# A nanobody against a Bacteroidota DNA alkylation repair protein

The target is a DNA alkylation repair protein from Bacteroidota, possibly a single domain of it.

Target sequence: MNTAELLYQSIQSLASPTELAWIVDKIKTDSKGLSLAFVMTPRQVSKTRVGNIPSWNWQNSTLDQLVRVYLLIQLAEKEDGKSRIETLFDTAEMNELVALYRALPVLPTPEIWLHRATDAVRSNMGPVFDAIAFGNPYPFQYFSELAWNQLVLKCIFNDKPIHLIEGLDERANQALANTLADFAHERWAAGRRVPSQVWRLIRNFQTDTKEQDLKRLAESADPNDQKAAELVLQNSPLEAWKVLEKEETAY

The binder is a nanobody (VHH) of 123 residues.

Starting design: QVQLVESGGGLVQAGGSLRLSCAASESLDLFFLIGWFRQAPGPEREFVATIISFNDATYYRNSVKGRFTISRDNAKNTVYLQMNNMKPEDTAVYYCAAQEFGFRLRPELVDYWGQGTQVTVSS

Folding the sequences together gives this model.
Amino acid sequence: MNTAELLYQSIQSLASPTELAWIVDKIKTDSKGLSLAFVMTPRQVSKTRVGNIPSWNWQNSTLDQLVRVYLLIQLAEKEDGKSRIETLFDTAEMNELVALYRALPVLPTPEIWLHRATDAVRSNMGPVFDAIAFGNPYPFQYFSELAWNQLVLKCIFNDKPIHLIEGLDERANQALANTLADFAHERWAAGRRVPSQVWRLIRNFQTDTKEQDLKRLAESADPNDQKAAELVLQNSPLEAWKVLEKEETAY
Amino acid sequence: QVQLVESGGGLVQAGGSLRLSCAASESLDLFFLIGWFRQAPGPEREFVATIISFNDATYYRNSVKGRFTISRDNAKNTVYLQMNNMKPEDTAVYYCAAQEFGFRLRPELVDYWGQGTQVTVSS
Repeated sequence: MNTAELLYQSIQSLASPTELAWIVDKIKTDSKGLSLAFVMTPRQVSKTRVGNIPSWNWQNSTLDQLVRVYLLIQLAEKEDGKSRIETLFDTAEMNELVALYRALPVLPTPEIWLHRATDAVRSNMGPVFDAIAFGNPYPFQYFSELAWNQLVLKCIFNDKPIHLIEGLDERANQALANTLADFAHERWAAGRRVPSQVWRLIRNFQTDTKEQDLKRLAESADPNDQKAAELVLQNSPLEAWKVLEKEETAY
Repeated sequence: QVQLVESGGGLVQAGGSLRLSCAASESLDLFFLIGWFRQAPGPEREFVATIISFNDATYYRNSVKGRFTISRDNAKNTVYLQMNNMKPEDTAVYYCAAQEFGFRLRPELVDYWGQGTQVTVSS
């Protein structure tokens, strides 16, 4: 069953008869009608919370957000769908941008939206940044190493929960590890702790100061620092790092 | 491509103040790090100050802490270096630098350099 069918089944199960009738009516319209329906969705569809949907790991989804993603899939199938979606990006307010960025991995030809996805990383609107960063396979699948490292580093600077980034461990790399070592030293020079998940990203790479850094963590009074050092030094399996995820706040 | 244009250099007496500007041709949010290096007579550019573009955290060379302040104006795509209580040792060509990735401004990692502006502090 494809993503559009899974979304539609979830919408059917959660939408009221009035909401479902509206949705069914709008998916029959042309690209202009679909574009308007996308904008109007919060006026017609409730914010009922959505549980887990297979292949959909965006946390805290609401029904109106799912309907917006569903409408974008329908719109993208129209001959002028790309042009219409470009216009939606250009005119979108914050919540519309969130839906657009959540939809990227499930649109046809997802790679054509890369410039838009990197715009989301540069956004100062927290919910827009979160929409591309967390539970979203698009950065894992399509970002360059530079764009990936910018996303991860910005999450770390803003104290965001990097364990929620899709593909976090698979895309760890030497350039990111080197930069995170620099980050750690600047945090320590300022008298601050380094978030424990930073060491998860360094664990498989050699840096100039790794042995000194791990010794410092092991000798720290903070039990999370001690645990991070232990996990690195013992080459612990990825599942063991879950004990440190409670240190980070929800996004 | 991205261009960085410095202005505000010149001659100032010791103890005086000067404000440098660096106008970027693109949004400052394209860069994780933007800031200043300087080069006195001699082979190397030395780090002066940096600002992290998305949270405004600032870092300074120890010899300028408390005298120099880096700031920015995103609406104008401009970074400023306010230099107070200047000393003859501050005499140098000052270069704006932007770096798309990383945590420290390092000359070998800088992606874009300005043309430089001369600052001379007379005794």

Numbering runs sequentially along each chain and follows no antibody scheme. The site lies on target helices, where hydrophobic L146, L153, F157, L176 and F183 mingle with polar Q150, basic R122 and K154, and acidic D182 and E186. All structures and binding outcomes here are computed, with no experiment behind them. Each design is built on the best so far, the incumbent, and compared with it.

## Contacts from the three CDR loops

The first design makes the CDR2 mutation I52F, and predicted affinity stays level. Both side chains pack on the target's F157, while the binder's F32 loses its contact with target K154. The ring brings no evident net benefit here and is not kept.

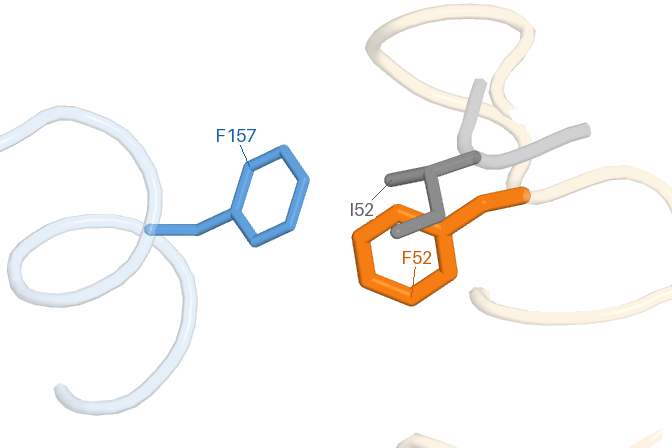
I52F beside target F157, with the old side chain gray, the new one orange and target residues blue, as throughout the close-ups. Dashes in these pictures mark polar contacts in a single prediction; the description keeps to bonds found in a majority of the models.

With D29E in CDR1, the binder may well bind about as before. The aspartate only grazes target R122 and N124, and glutamate preserves its charge. The variant yields no reliable model of the complex, so its contacts are unknown. D29 stays.

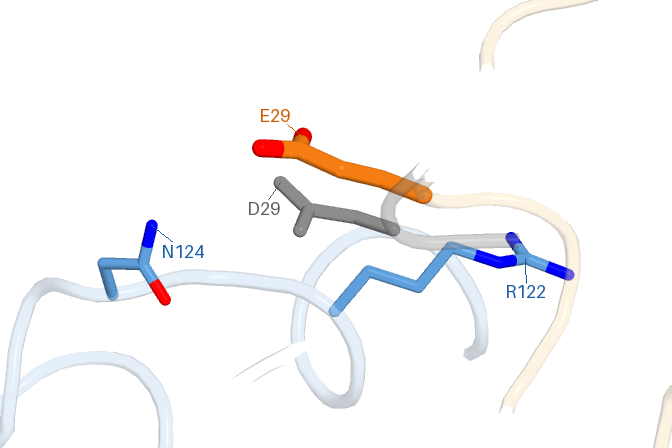
D29E with target R122 and N124.

The F101S variant, altered in CDR3, is likely to bind less avidly than the incumbent. The phenylalanine nestles among target L146, N149, Q150, L153, L176 and T179. The variant cannot be placed with confidence, but a small polar serine presumably leaves this largely hydrophobic pocket unfilled.

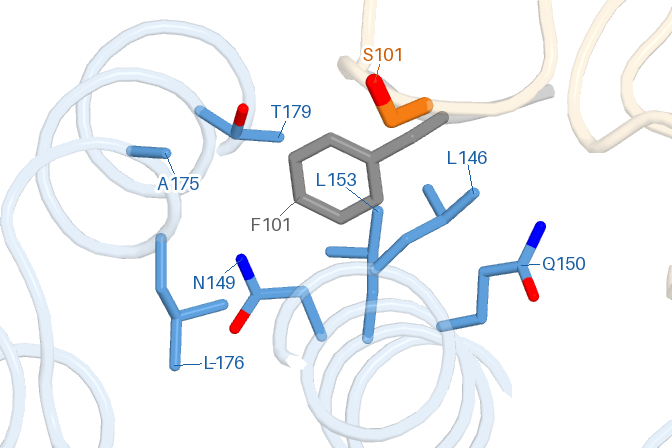
F101S laid onto the earlier design's pose, among target residues including L146, L153 and L176.

Predicted affinity following F32I, I52F and E100L together turns out higher, and this design becomes the incumbent. In CDR1, I32 keeps the contact with target Q150 but gives up those F32 made with L153 and K154. F52 packs on target F157, as isoleucine did. In CDR3, L100 retains the backbone hydrogen bond to target Q150 and adds packing on L146, a natural partner for a greasy side chain. I52F alone was neutral, which suggests that the other mutations or the combination matter, but none can be singled out.

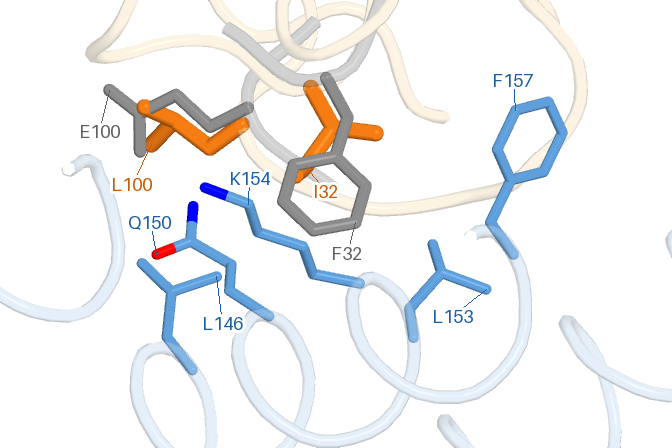
F32I and E100L with target L146, Q150, L153, K154 and F157.

## CDR1 and the target surface around R122

After I34M, the binder is expected to hold the target about as tightly as the incumbent does. Neither residue makes a lasting contact with the target, and this exchange of hydrophobic side chains is not carried forward.

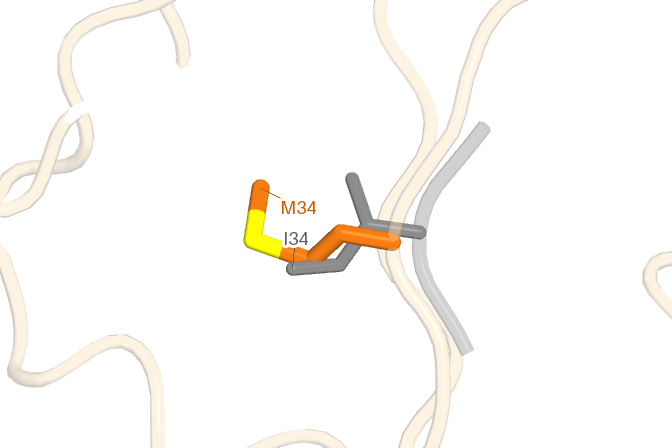
I34M, with no target residue near enough to draw.

The D29K variant loses a great deal of predicted affinity. In the incumbent, D29 packs against the target's R122; with lysine, no trustworthy pose emerges. Since glutamate was tolerated earlier, a plausible reading is that an acid suits the neighboring arginine while a positive charge is repelled.

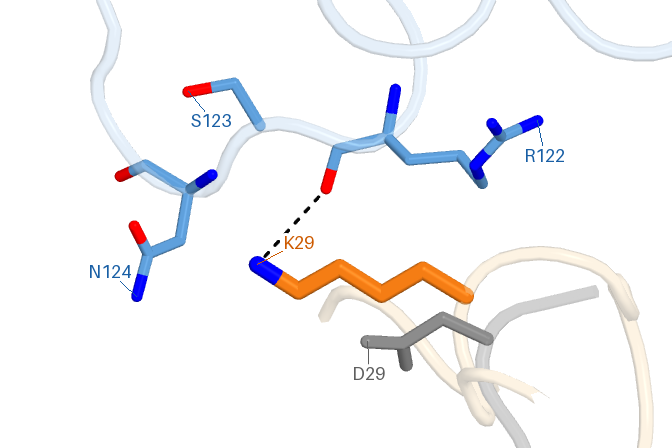
D29K with target R122, S123 and N124.

The next design combines L30I, F52I and L100E, and its predicted affinity is down. Where L30 brushes target R122 and Q150, I30 packs on R122 and forms a backbone hydrogen bond to Q150. I52 still meets target F157, and E100 preserves the contacts with L146 and Q150. The binder's I32 and R104 even add packing on target L153 and E186, respectively. These contacts do not explain the decline, though two of the mutations undo parts of the earlier gain. The incumbent stands.

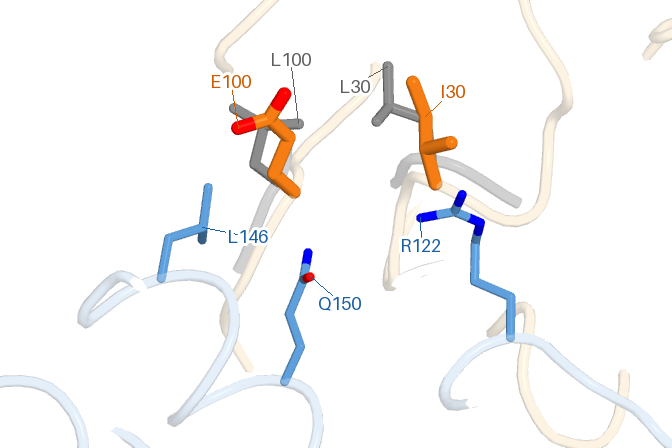
L100E and L30I with target R122, L146 and Q150.

## CDR3 against the target helices

With F101W, the binder may well bind far less avidly. The phenylalanine's packing among target L146, L153, L176 and their polar neighbors gives way to an uncertain pose. Tryptophan is also aromatic, so its larger ring system is probably too bulky for the space.

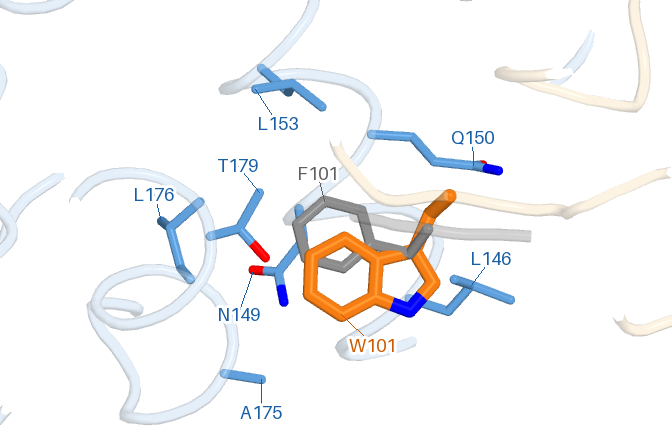
F101W among target residues including L146, L153, L176 and T179.

The F101Q variant is likely to bind much more weakly than the incumbent. Again, no dependable pose is obtained. Glutamine has more reach than serine, but its flexible, polar side chain seems a poor substitute for a flat ring against the target's leucines.

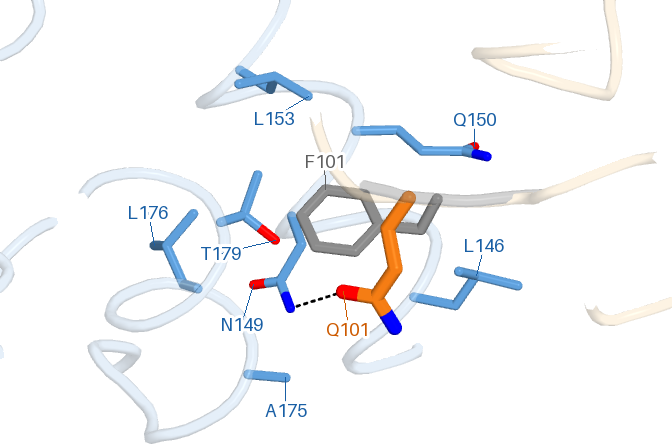
F101Q among target residues including N149, Q150, L153 and L176.

Computed affinity following G102M turns out far lower. The glycine only skims target L153 and T179, and the methionine variant has no convincing placement. A residue with little contact can still matter: this one lies between the binder's F101 and F103, and may allow the close approach or backbone turn that seats both rings.

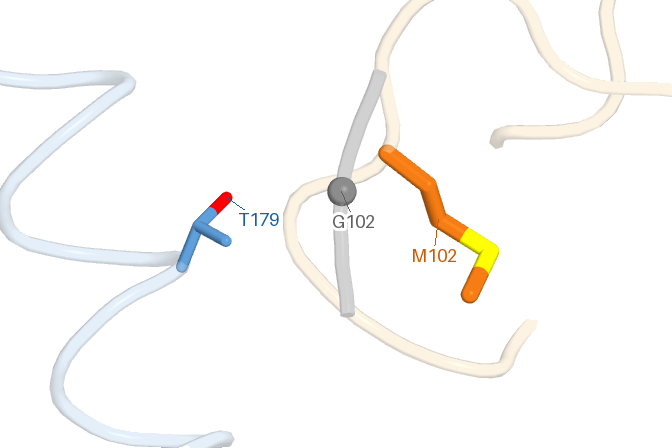
G102M laid onto the earlier design's pose, beside target T179.

After I32F, F52I and F103Y, the binder is predicted to hold on more loosely than the incumbent does. F32 adds target L153 to its contact with Q150, while I52 no longer rests steadily on target F157. Y103 packs on target F157, D182, F183 and E186, just as phenylalanine does. Lost packing at binder position 52 or an awkwardly buried tyrosine hydroxyl could be responsible, but this design cannot separate the mutations. All are discarded.

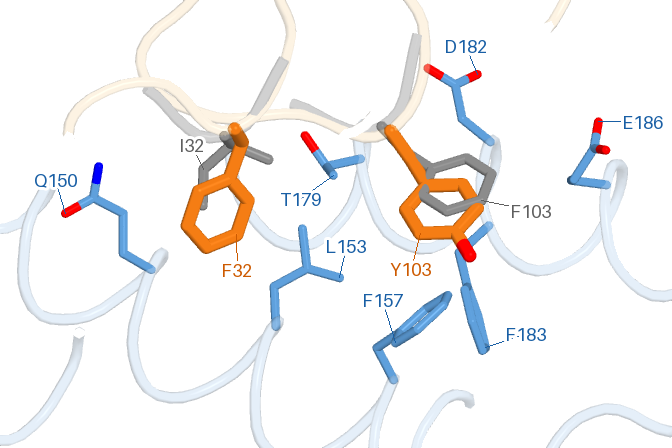
F103Y and I32F with target residues including Q150, L153, F157 and F183.

## CDR2 and the neighboring loop contacts

The S53P variant gains substantially in predicted affinity and becomes the incumbent. Neither serine nor proline at this CDR2 position touches the target consistently. Elsewhere, the binder's I32 picks up target K154, and its F101 loses target L146. That exchange hardly accounts for so large a change. Proline restricts backbone motion, so it may hold the flanking F52 and F54 in a shape suited to the target's F157.

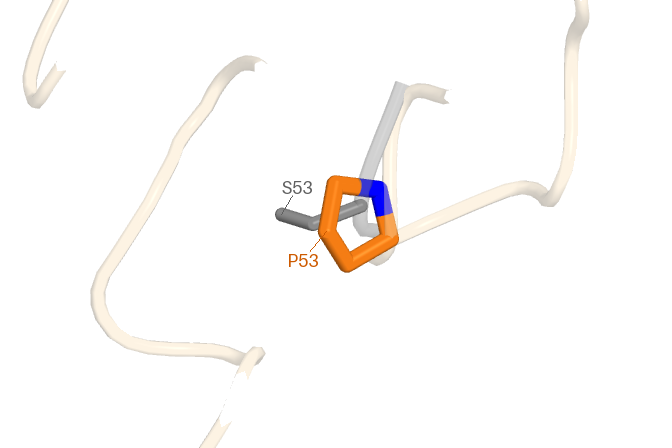
S53P, with no target residue near enough to draw.

For F101V, the affinity prediction is sharply down. Valine touches only target L146, abandoning the ring's contacts with N149, Q150, L153, L176 and T179. The effects spread: the binder's N55 and A57 lose target F157, and its Y59 loses target E186. A new backbone hydrogen bond from binder L30 to target Q150, and packing of binder F54 on target N158, evidently do not compensate. Taken with serine, glutamine and tryptophan, valine suggests that the pocket selects for size and shape as well as hydrophobicity.

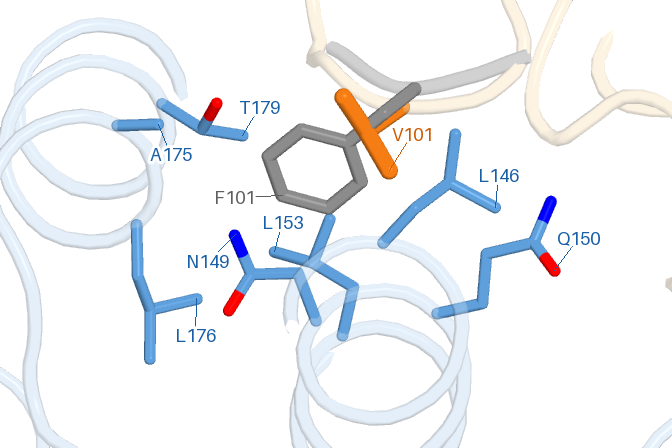
F101V among target residues including L146, L153, L176 and T179.

With L30F in CDR1, the binder may well bind just as before. Both side chains make only glancing contact with target R122 and Q150, so the ring apparently finds no extra surface to cover. L30 remains.

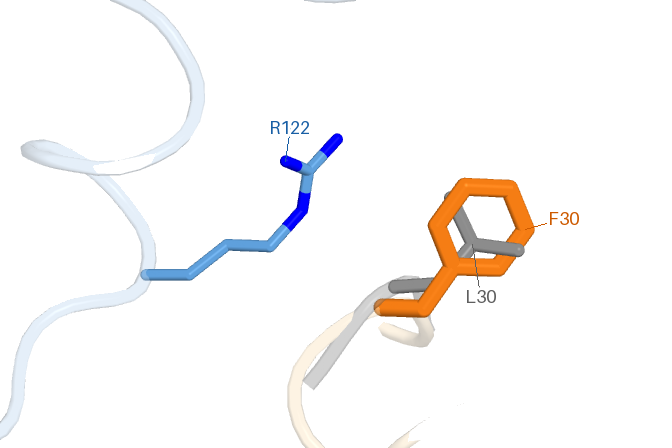
L30F beside target R122.

The variant carrying D29G, F54Y and R104K is likely to bind far less avidly than the incumbent. G29 trades packing on target R122 for a backbone hydrogen bond to K154. Y54 preserves the contacts with target K154 and F157. In CDR3, R104 forms salt bridges with both target D182 and E186, whereas K104 engages only E186, perhaps because lysine lacks arginine's broad charged head. The binder's F101 regains target L146, but its N55 and A57 lose target F157. The missing salt bridge is one possible cause among several, and none of these mutations is retained.

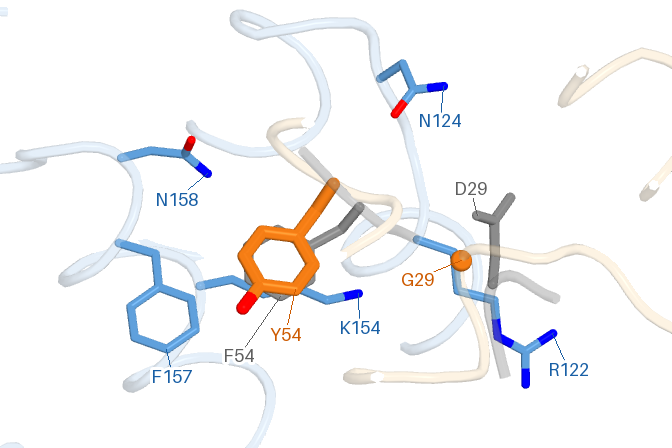
F54Y and D29G with target R122, N124, K154, F157 and N158.

## Along the CDR3 backbone

Predicted affinity following G102A turns out much lower. The glycine's light touch on target L153 and T179 is replaced by a pose too uncertain to interpret. Even a methyl group appears too costly, which, together with the methionine result, points to a need for glycine's small size or backbone freedom.

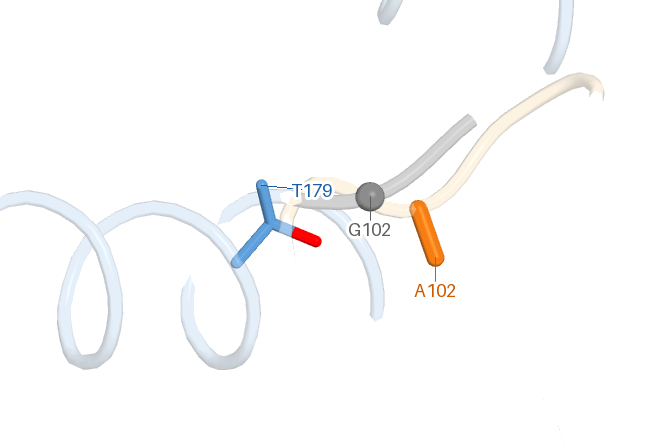
G102A laid onto the earlier design's pose, beside target T179.

After L109E, the binder is expected to hold the target more tightly, and this design becomes the incumbent. Neither side chain has a persistent target contact, though the binder's F101 recovers its packing on target L146. Glutamate may favor a useful CDR3 conformation or suit an exposed position better, but the contacts leave the cause open.

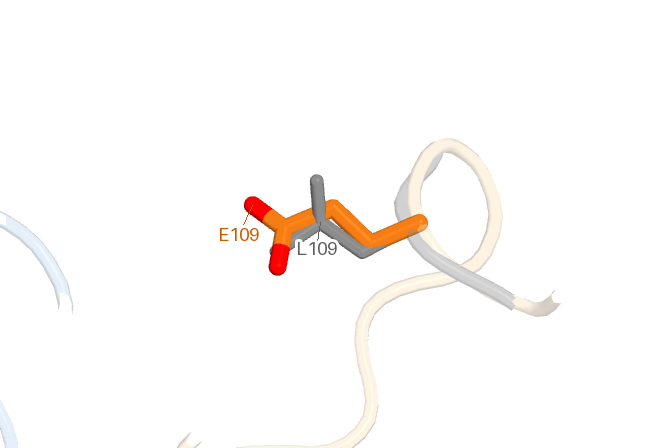
L109E, with no target residue near enough to draw.

## What the target wants from a binder

The best design overall carries F32I, I52F, S53P, E100L and L109E. It is predicted to bind far better than the starting design, and its interface is modelled with confidence.

Final design: QVQLVESGGGLVQAGGSLRLSCAASESLDLFILIGWFRQAPGPEREFVATIFPFNDATYYRNSVKGRFTISRDNAKNTVYLQMNNMKPEDTAVYYCAAQLFGFRLRPEEVDYWGQGTQVTVSS

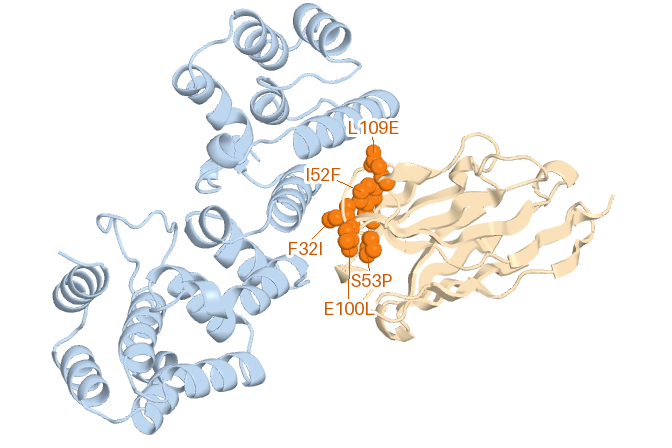
The final complex, with the target pale blue, the binder pale orange and side chains that differ from the start as orange spheres.

The predictions favor a CDR3 built around F101, G102 and F103. F101 fills the pocket lined by target L146, L153 and L176, glycine supplies the link, and F103 lies against target F157 and F183. Beside them, the binder's R104 pairs with target D182 and E186, and its R106 with D182. Positive side chains suit that acidic patch, although neither arginine is tested alone.

In CDR2, the models surround target F157 with the binder's F52, F54, N55, A57 and Y59, and N55 also hydrogen bonds to target N158. The binder's I32 and L100, favored as a group with F52, bring hydrophobic side chains to the surface around target Q150. P53 and E109 each improve predicted binding without steady target contact, possibly by shaping their loops.

The predictions argue against smaller, polar or bulkier replacements for binder F101, against adding a side chain at position 102, and against a positive charge at position 29, where an acid appears to suit the target's R122.